# Designing a minibinder against a polyisoprenoid-binding protein

The target is a polyisoprenoid-binding protein from Neisseriaceae.

Target sequence: MKKQILALALCLPLWAQAQVLDATASRLDFTLTQMGVPMKGSFRAFKAEVNFDPAKLAASRADIRIATTSIALPAADAVNEAKKPDWFDVARYPEARFVAGQFKQLAPERFEVRGKLTLKGVTREIAAPFTAKVQGKKLLIDGVLPVSRLAFNIGDGSWRDTETVSDIVKLNFRLTLIQP

Starting binder: SEEEFLKKLSPDLQKIYRIFSKHLDYLRDNIGEKEFGFDYTKEQIEEEYKKLRKKMLRKLKELQ

This is the structural model for those sequences.
Amino acid sequence: MKKQILALALCLPLWAQAQVLDATASRLDFTLTQMGVPMKGSFRAFKAEVNFDPAKLAASRADIRIATTSIALPAADAVNEAKKPDWFDVARYPEARFVAGQFKQLAPERFEVRGKLTLKGVTREIAAPFTAKVQGKKLLIDGVLPVSRLAFNIGDGSWRDTETVSDIVKLNFRLTLIQP
Amino acid sequence: SEEEFLKKLSPDLQKIYRIFSKHLDYLRDNIGEKEFGFDYTKEQIEEEYKKLRKKMLRKLKELQ
Repeated sequence: MKKQILALALCLPLWAQAQVLDATASRLDFTLTQMGVPMKGSFRAFKAEVNFDPAKLAASRADIRIATTSIALPAADAVNEAKKPDWFDVARYPEARFVAGQFKQLAPERFEVRGKLTLKGVTREIAAPFTAKVQGKKLLIDGVLPVSRLAFNIGDGSWRDTETVSDIVKLNFRLTLIQP
Repeated sequence: SEEEFLKKLSPDLQKIYRIFSKHLDYLRDNIGEKEFGFDYTKEQIEEEYKKLRKKMLRKLKELQ
């Protein structure tokens, strides 16, 4: 009985050190172009399991899960198309996932994370630069990640033409983490 | 005519036209003079809108 209590106590400190995502102060926005015209969208539902310590980068980890069904665009027709097989195919691939454990510092408050993005069943290694700033009990992570949509077969068929829809999609992200 | 050209497009290209056309309408109707960091007059917005529609129609013709 005492050994079970001790084992439970040893697990609690590790669990209690996890940073918690502040969803209302976090966002995953993106911009692409159609015929040179910007279109903005977002993913409104995602989870971020992040343990980022700028003093201990080798121990830092990120696991971000994005509900592809939560895609938001200016018009309902665009949202409906984005959910279809030529795009995110949300019936088959309801979740995009970024898993990372390679962090390095580029400058004060500037970092890079390298990890694997799985999107529409395709996995690619991605490097994302970001800033991290402490504000009270919050850690504010901001970055811009250019992603090749064609590398993941996002917008297939007639949509593959890069003048019709740009290959590069810029993901603008804010992750606000509440520190323990 | 534009209407006759649009009817000849494949279903996929008609879909592309519809989605992009609605996005252009949204931008014209919802972009004030400063929303994209530009000070555009109403006349400049209409002129840009017309240029972009011509570009779309040309691209659809190339894809067909």

All structures and binding outcomes here are computed predictions, not measurements.

## Helix 2 and its neighbours

Q: Is K15N+I16M+F20Q a binding upgrade over the starting design, the first parent?

A: No, it is predicted to be a sideways move, so the parent stays. Binder N15 replaces a salt bridge to target E81 with a hydrogen bond, and M16 keeps isoleucine's partners. Binder Q20 leaves target Q34, M35 and V37 for W159, suggesting that the phenylalanine is replaceable.

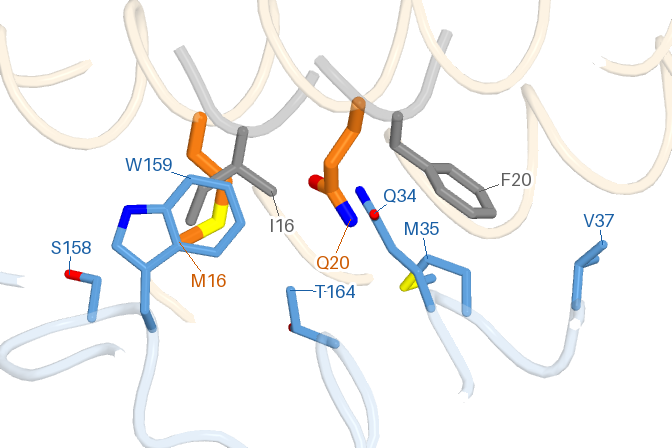
I16M and F20Q, with old side chains gray, new ones orange, and target residues including M35, V37 and W159 blue. The close-ups each come from a single predicted structure, whose polar contacts are dashed; the description keeps to bonds found in a majority of the models.

Q: What does D12E+F20Q+F36L do to the strength of the complex?

A: Nothing notable is predicted, and the parent stays. Binder E12 hydrogen-bonds to target S158 but approaches the like-charged D86, effects that may cancel. Binder Q20 trades packing on target V37 for a hydrogen bond to the T164 backbone. Binder position 36 has no lasting contact either way.

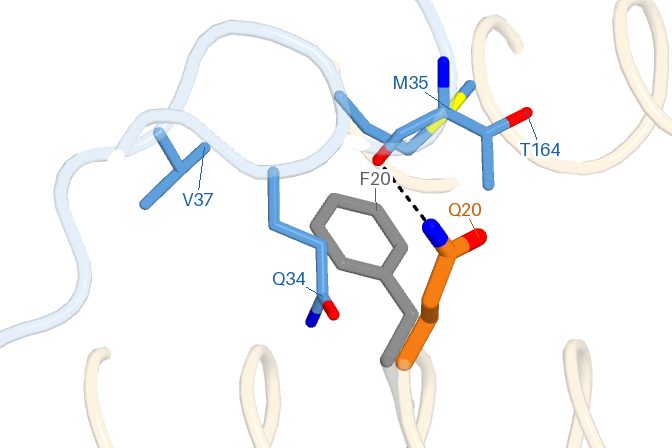
F20Q with target Q34, M35, V37 and T164.

Q: If we introduce H23V+L52W+K59R, should we expect the binder to improve?

A: Yes, improvement is expected, and this mutant becomes the parent. Binder V23 still touches target M39 but loses histidine's bond to the P38 backbone, while binder W52 and R59 inherit the same partners. These contacts do not explain the gain. It may arise in the binder's loop, where E35 now engages target S42 and R44, and F36 meets target K40.

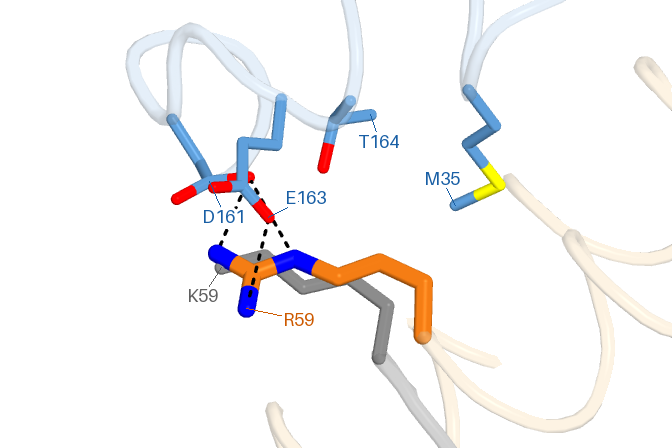
K59R with target M35, D161, E163 and T164.

Q: Does K15V+Y26I+F36Y leave affinity intact?

A: No, predicted affinity drops. Binder V15 cannot keep the salt bridge to target E81. Binder F36 lies against target K40, G41, A72, L73 and P74, whereas Y36 retains only P74. Either loss could outweigh the new contact between binder I26 and target A75.

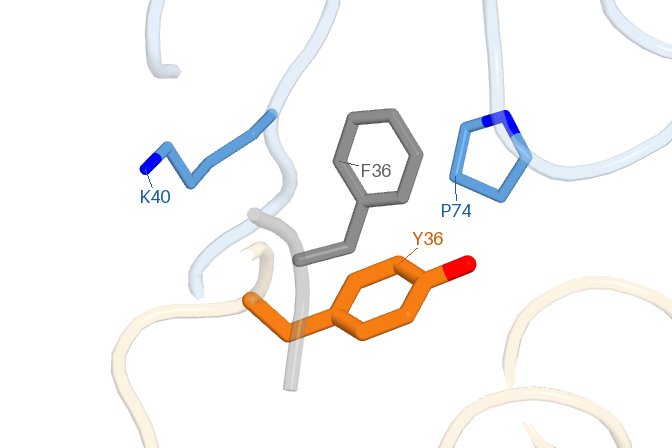
F36Y with target K40 and P74, the old binder overlaid on the new pose.

Q: Is the F20T+Y49K+R59K mutant going to bind the target worse?

A: No, it is predicted to bind better and becomes the parent. Binder T20 keeps target Q34 and M35 and adds W159. The smaller side chain may let the helix settle, since binder Y17, V23 and L24 also gain contacts, though its effect is not isolated. Binder K49 only grazes target M35, and K59 preserves the salt bridges to target D161 and E163.

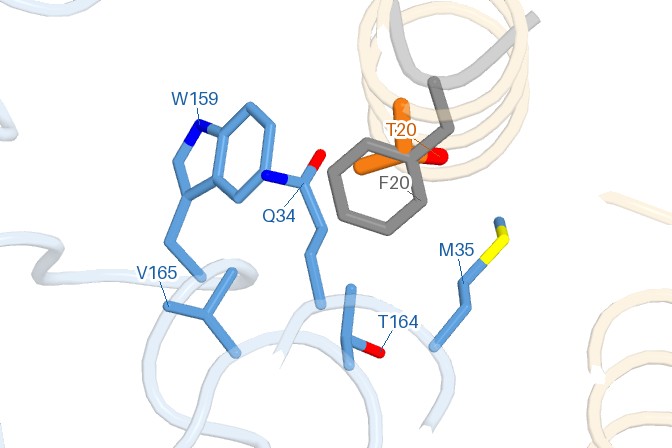
F20T with target Q34, M35, W159, T164 and V165.

## The binder's loop and the helix beside it

Q: Is K22N+E35Q+F38D an upgrade over this parent?

A: No, it is a predicted downgrade. Binder N22 exchanges a salt bridge to target D77 for a hydrogen bond, and Q35 loses the bridge to target R44. Small, charged D38 gives up the binder ring's packing against target T31, P38, M39 and K40, and the binder shifts position.

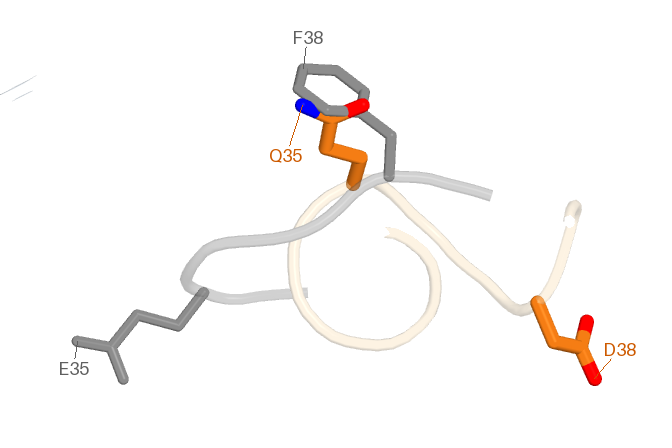
F38D and E35Q, the old binder overlaid on the new pose, with no target residue near enough to draw.

Q: What does I19R+E35K+Y40F do to the strength of the complex?

A: It greatly weakens the modelled complex. Binder R19 pairs with target E81 but sits near the positive K84, while binder K15 loses its own bridge to E81. Reversing the charge at binder position 35 breaks the pairing with target R44. Binder F40 lacks the hydroxyl that bonds to the target's P38 backbone.

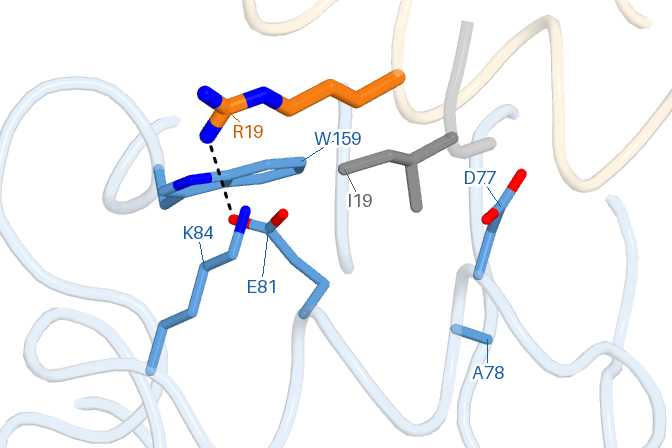
I19R with target D77, A78, E81, K84 and W159.

Q: Should we expect T20F+K22E+F38Y to improve the binder?

A: No, expect a decline. Binder E22 faces target D77 with a like charge, replacing a salt bridge with probable repulsion. Binder F20 reaches target T164 and V165 but leaves M35, and its helix neighbours lose contacts. Binder Y38 gains hydrogen bonds to the target backbone but packs less broadly.

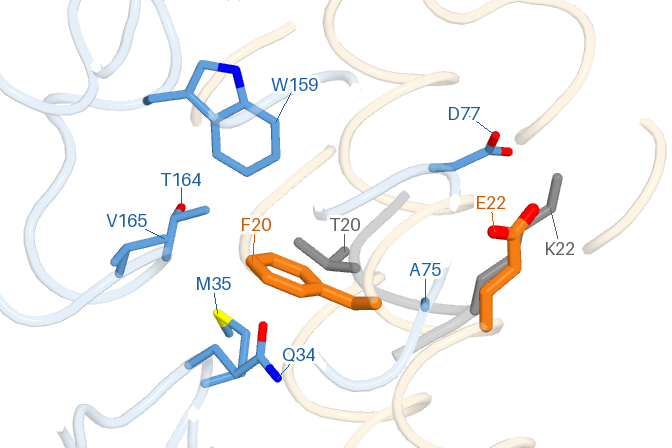
T20F and K22E with target residues including Q34, M35, D77 and W159.

Q: Does D12L+K15Q+F36L leave affinity intact?

A: No, predicted affinity falls sharply. Binder L12 rests against target S158, but Q15 loses the bridge to target E81. Binder L36 loses both the packing on target A72, L73 and P74 and the backbone hydrogen bond to K40. The earlier mutant containing F36L probably tolerates it because its parent's F36 has no contacts to lose.

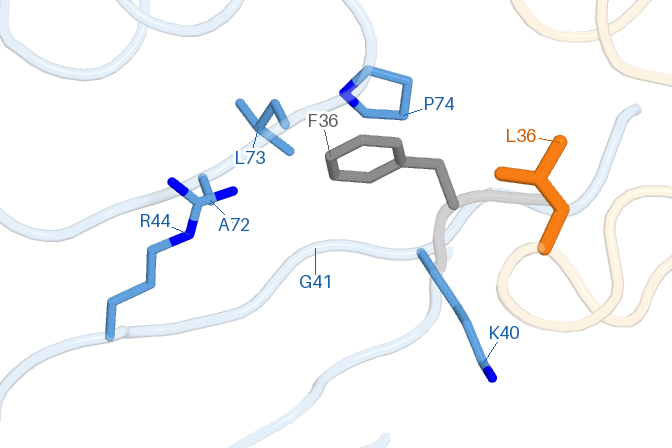
F36L with target residues including K40, A72, L73 and P74.

Q: Is the L24R+K34R+F36E mutant going to bind worse?

A: Yes, far worse, by prediction. Binder L24 nestles against target Q34, M35 and V37, a largely nonpolar patch that arginine only skims. Binder R34 loses a backbone hydrogen bond to target K40, and binder E36 keeps none of phenylalanine's contacts. Charges seem poorly suited to these packing sites.

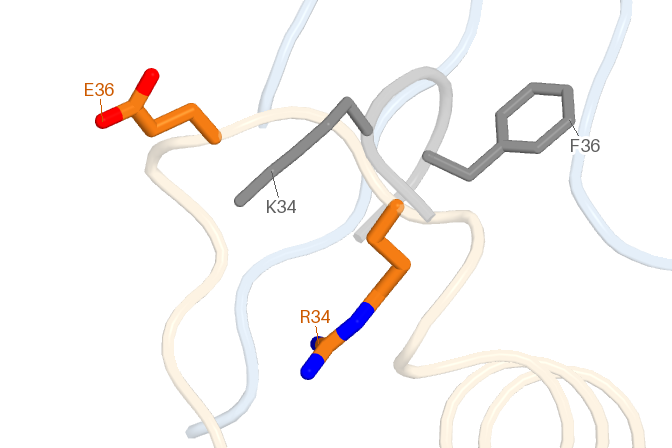
F36E and K34R, the old binder overlaid on the new pose, with no target residue close enough to show.

## The middle of helix 2

Q: Is I19T+L27V+M56F an upgrade for binding?

A: No, it is a large predicted downgrade. Binder I19 spans target A78, E81 and W159, but the smaller, more polar threonine reaches only W159. Binder V27 gains packing on target M39 and P74, while binder F56 finds no steady partner. The loop's backbone bonds to target K40 also disappear, so the damage may extend beyond the helix.

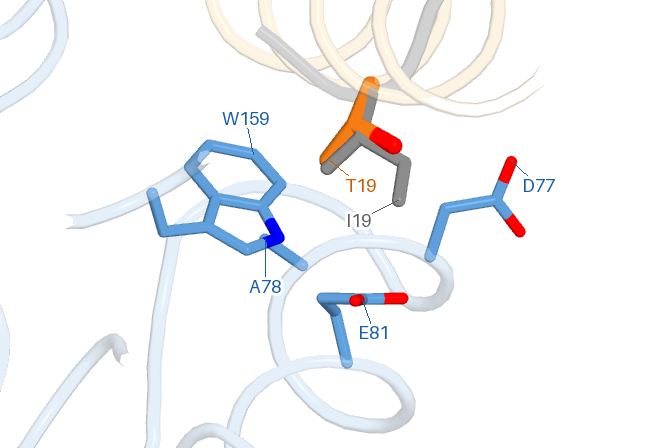
I19T with target D77, A78, E81 and W159.

Q: What does I19L+Y26R+K49Y do to the strength of the complex?

A: It is predicted to weaken it severely. Binder L19 touches target D77 in place of A78, hinting that shape matters here as well as hydrophobicity. Binder R26 stays on target P74 and bonds to its backbone, while Y49 loses a faint contact with target M35. These modest changes do not readily explain so large a drop.

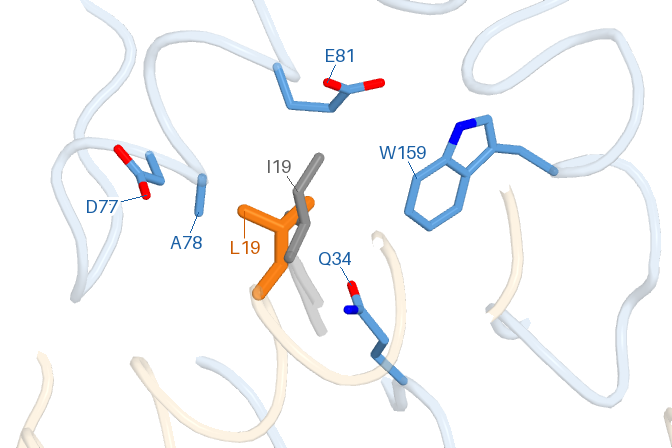
I19L with target Q34, D77, A78, E81 and W159.

Q: If we introduce D12E+V23L+F38E, should we expect improvement?

A: No, expect a steep decline. Binder E12 again bonds to target S158 near the like-charged D86, and binder L23 swaps target Q34 for A78. Binder E38 loses all of the ring's packing and the pose moves. This echoes the mutant containing F38D and suggests that an acid cannot stand in for this ring.

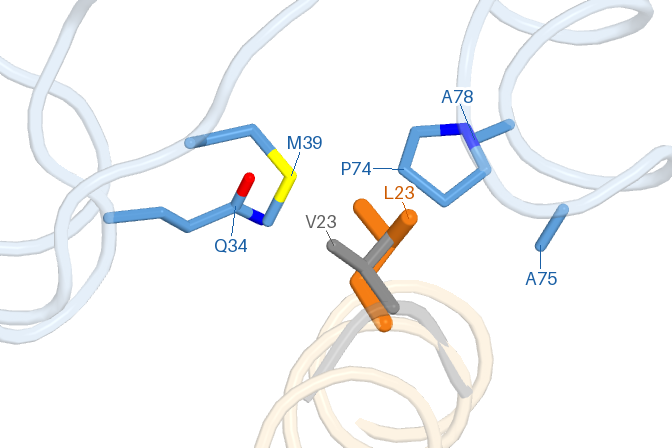
V23L with target Q34, M39, P74, A75 and A78.

## Helices 2 and 3 around target M35 and W159

Q: Does L6M+T20F+W52L leave affinity intact?

A: No, computed affinity drops. In the parent, binder W52 lies against target M35 and T164 and hydrogen-bonds to T164. Leucine's side chain cannot make that bond and touches target V37 instead. Binder F20 loses target W159 and the pose changes, while binder position 6 makes no stable contact in either form.

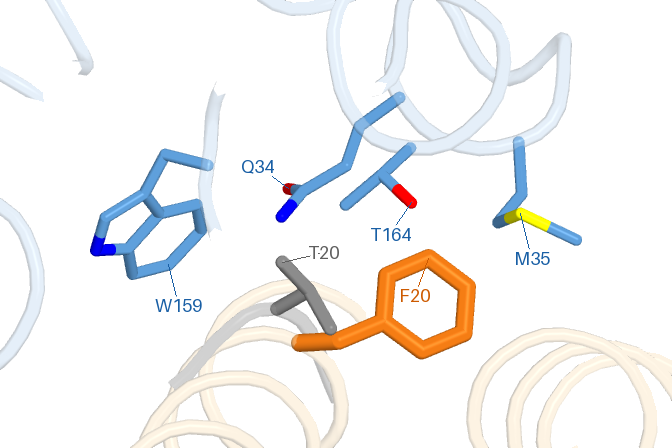
T20F with target Q34, M35, W159 and T164.

Q: Is the T20F+K49Y+W52L mutant going to bind worse?

A: Yes, much worse binding is predicted. Binder L52 again forfeits the bond to target T164. Binder F20 adds a contact, yet Y17, V23 and L24 on the same helix each lose one, as in every mutant containing T20F. This mutant differs from the previous one only at binder positions 6 and 49, whose sparse contacts do not explain the deeper fall.

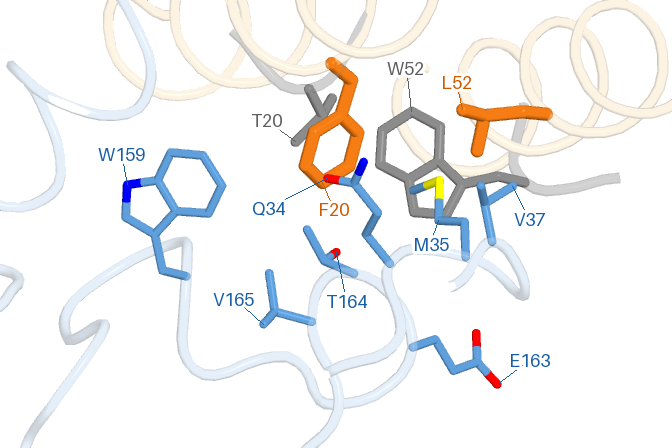
T20F and W52L with target residues including M35, V37, W159 and T164.

Q: Is I19F+T20I+K59R an upgrade over the parent?

A: No, the prediction is a downgrade. Binder F19, like leucine, touches target D77 instead of A78, while binder I20 keeps threonine's partners. Binder R59 bridges to target D161 but not E163, and K15 loses its bridge to target E81. Arginine reaches both acids in an earlier parent, so it is probably not unsuitable in itself.

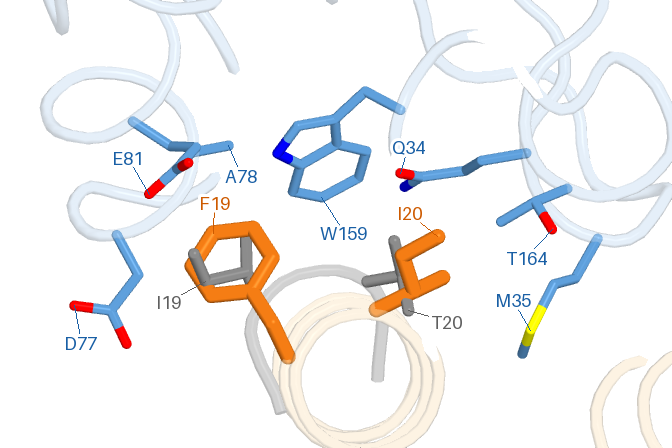
T20I and I19F with target residues including Q34, D77, A78 and W159.

Q: What does I16L+I19T+L24W do to the strength of the complex?

A: It weakens it greatly in the prediction. Binder T19 holds only target A78, again failing to span isoleucine's site, and bulky binder W24 keeps only target V37. The binder sits differently, with its L16 leaving target S158 and reaching Q34, M35 and V165. Any of the substitutions could contribute.

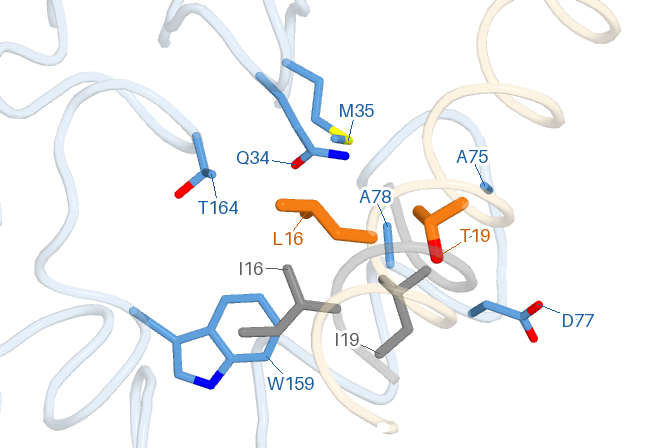
I16L and I19T with target residues including Q34, M35, A78 and W159.

## The interface as a whole

The best design carries F20T+H23V+Y49K+L52W, with position 59 back to lysine, and is predicted to bind far better than the start.

Final binder: SEEEFLKKLSPDLQKIYRITSKVLDYLRDNIGEKEFGFDYTKEQIEEEKKKWRKKMLRKLKELQ

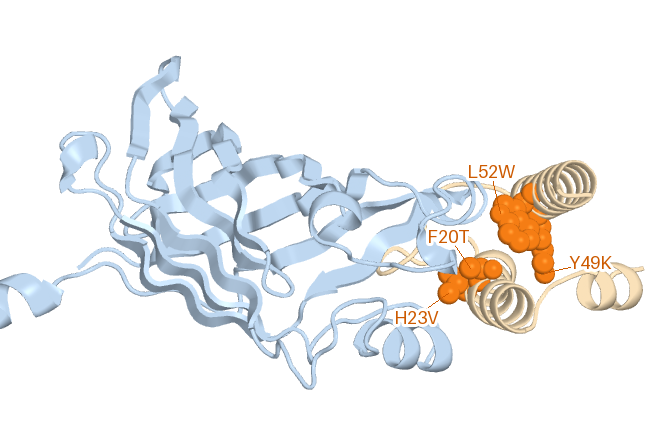
The final complex, with the target pale blue, the binder pale orange and side chains that differ from the start as orange spheres.

Because every mutant combines substitutions, preferences at single positions are inferences. On binder helix 2, the predictions favor isoleucine at 19, spanning target A78, E81 and W159. Beside it, they favor compact T20 and V23 and aliphatic L24 around target Q34 and M35.

In the binder's loop, they favor phenylalanine at 36, against target A72 to P74, and at 38, against target T31 and P38 to K40. Binder Y40 and, on helix 3, W52 each combine aromatic packing with a hydrogen bond. Complementary charges complete the interface: binder K15, K22 and K59 meet target E81, D77 and the D161/E163 pair, and binder E35 meets target R44.

The predictions argue against replacing binder I19 or W52, restoring a bulky ring at 20, putting charges at 24, 36 or 38, and reversing the charges at 22 or 35.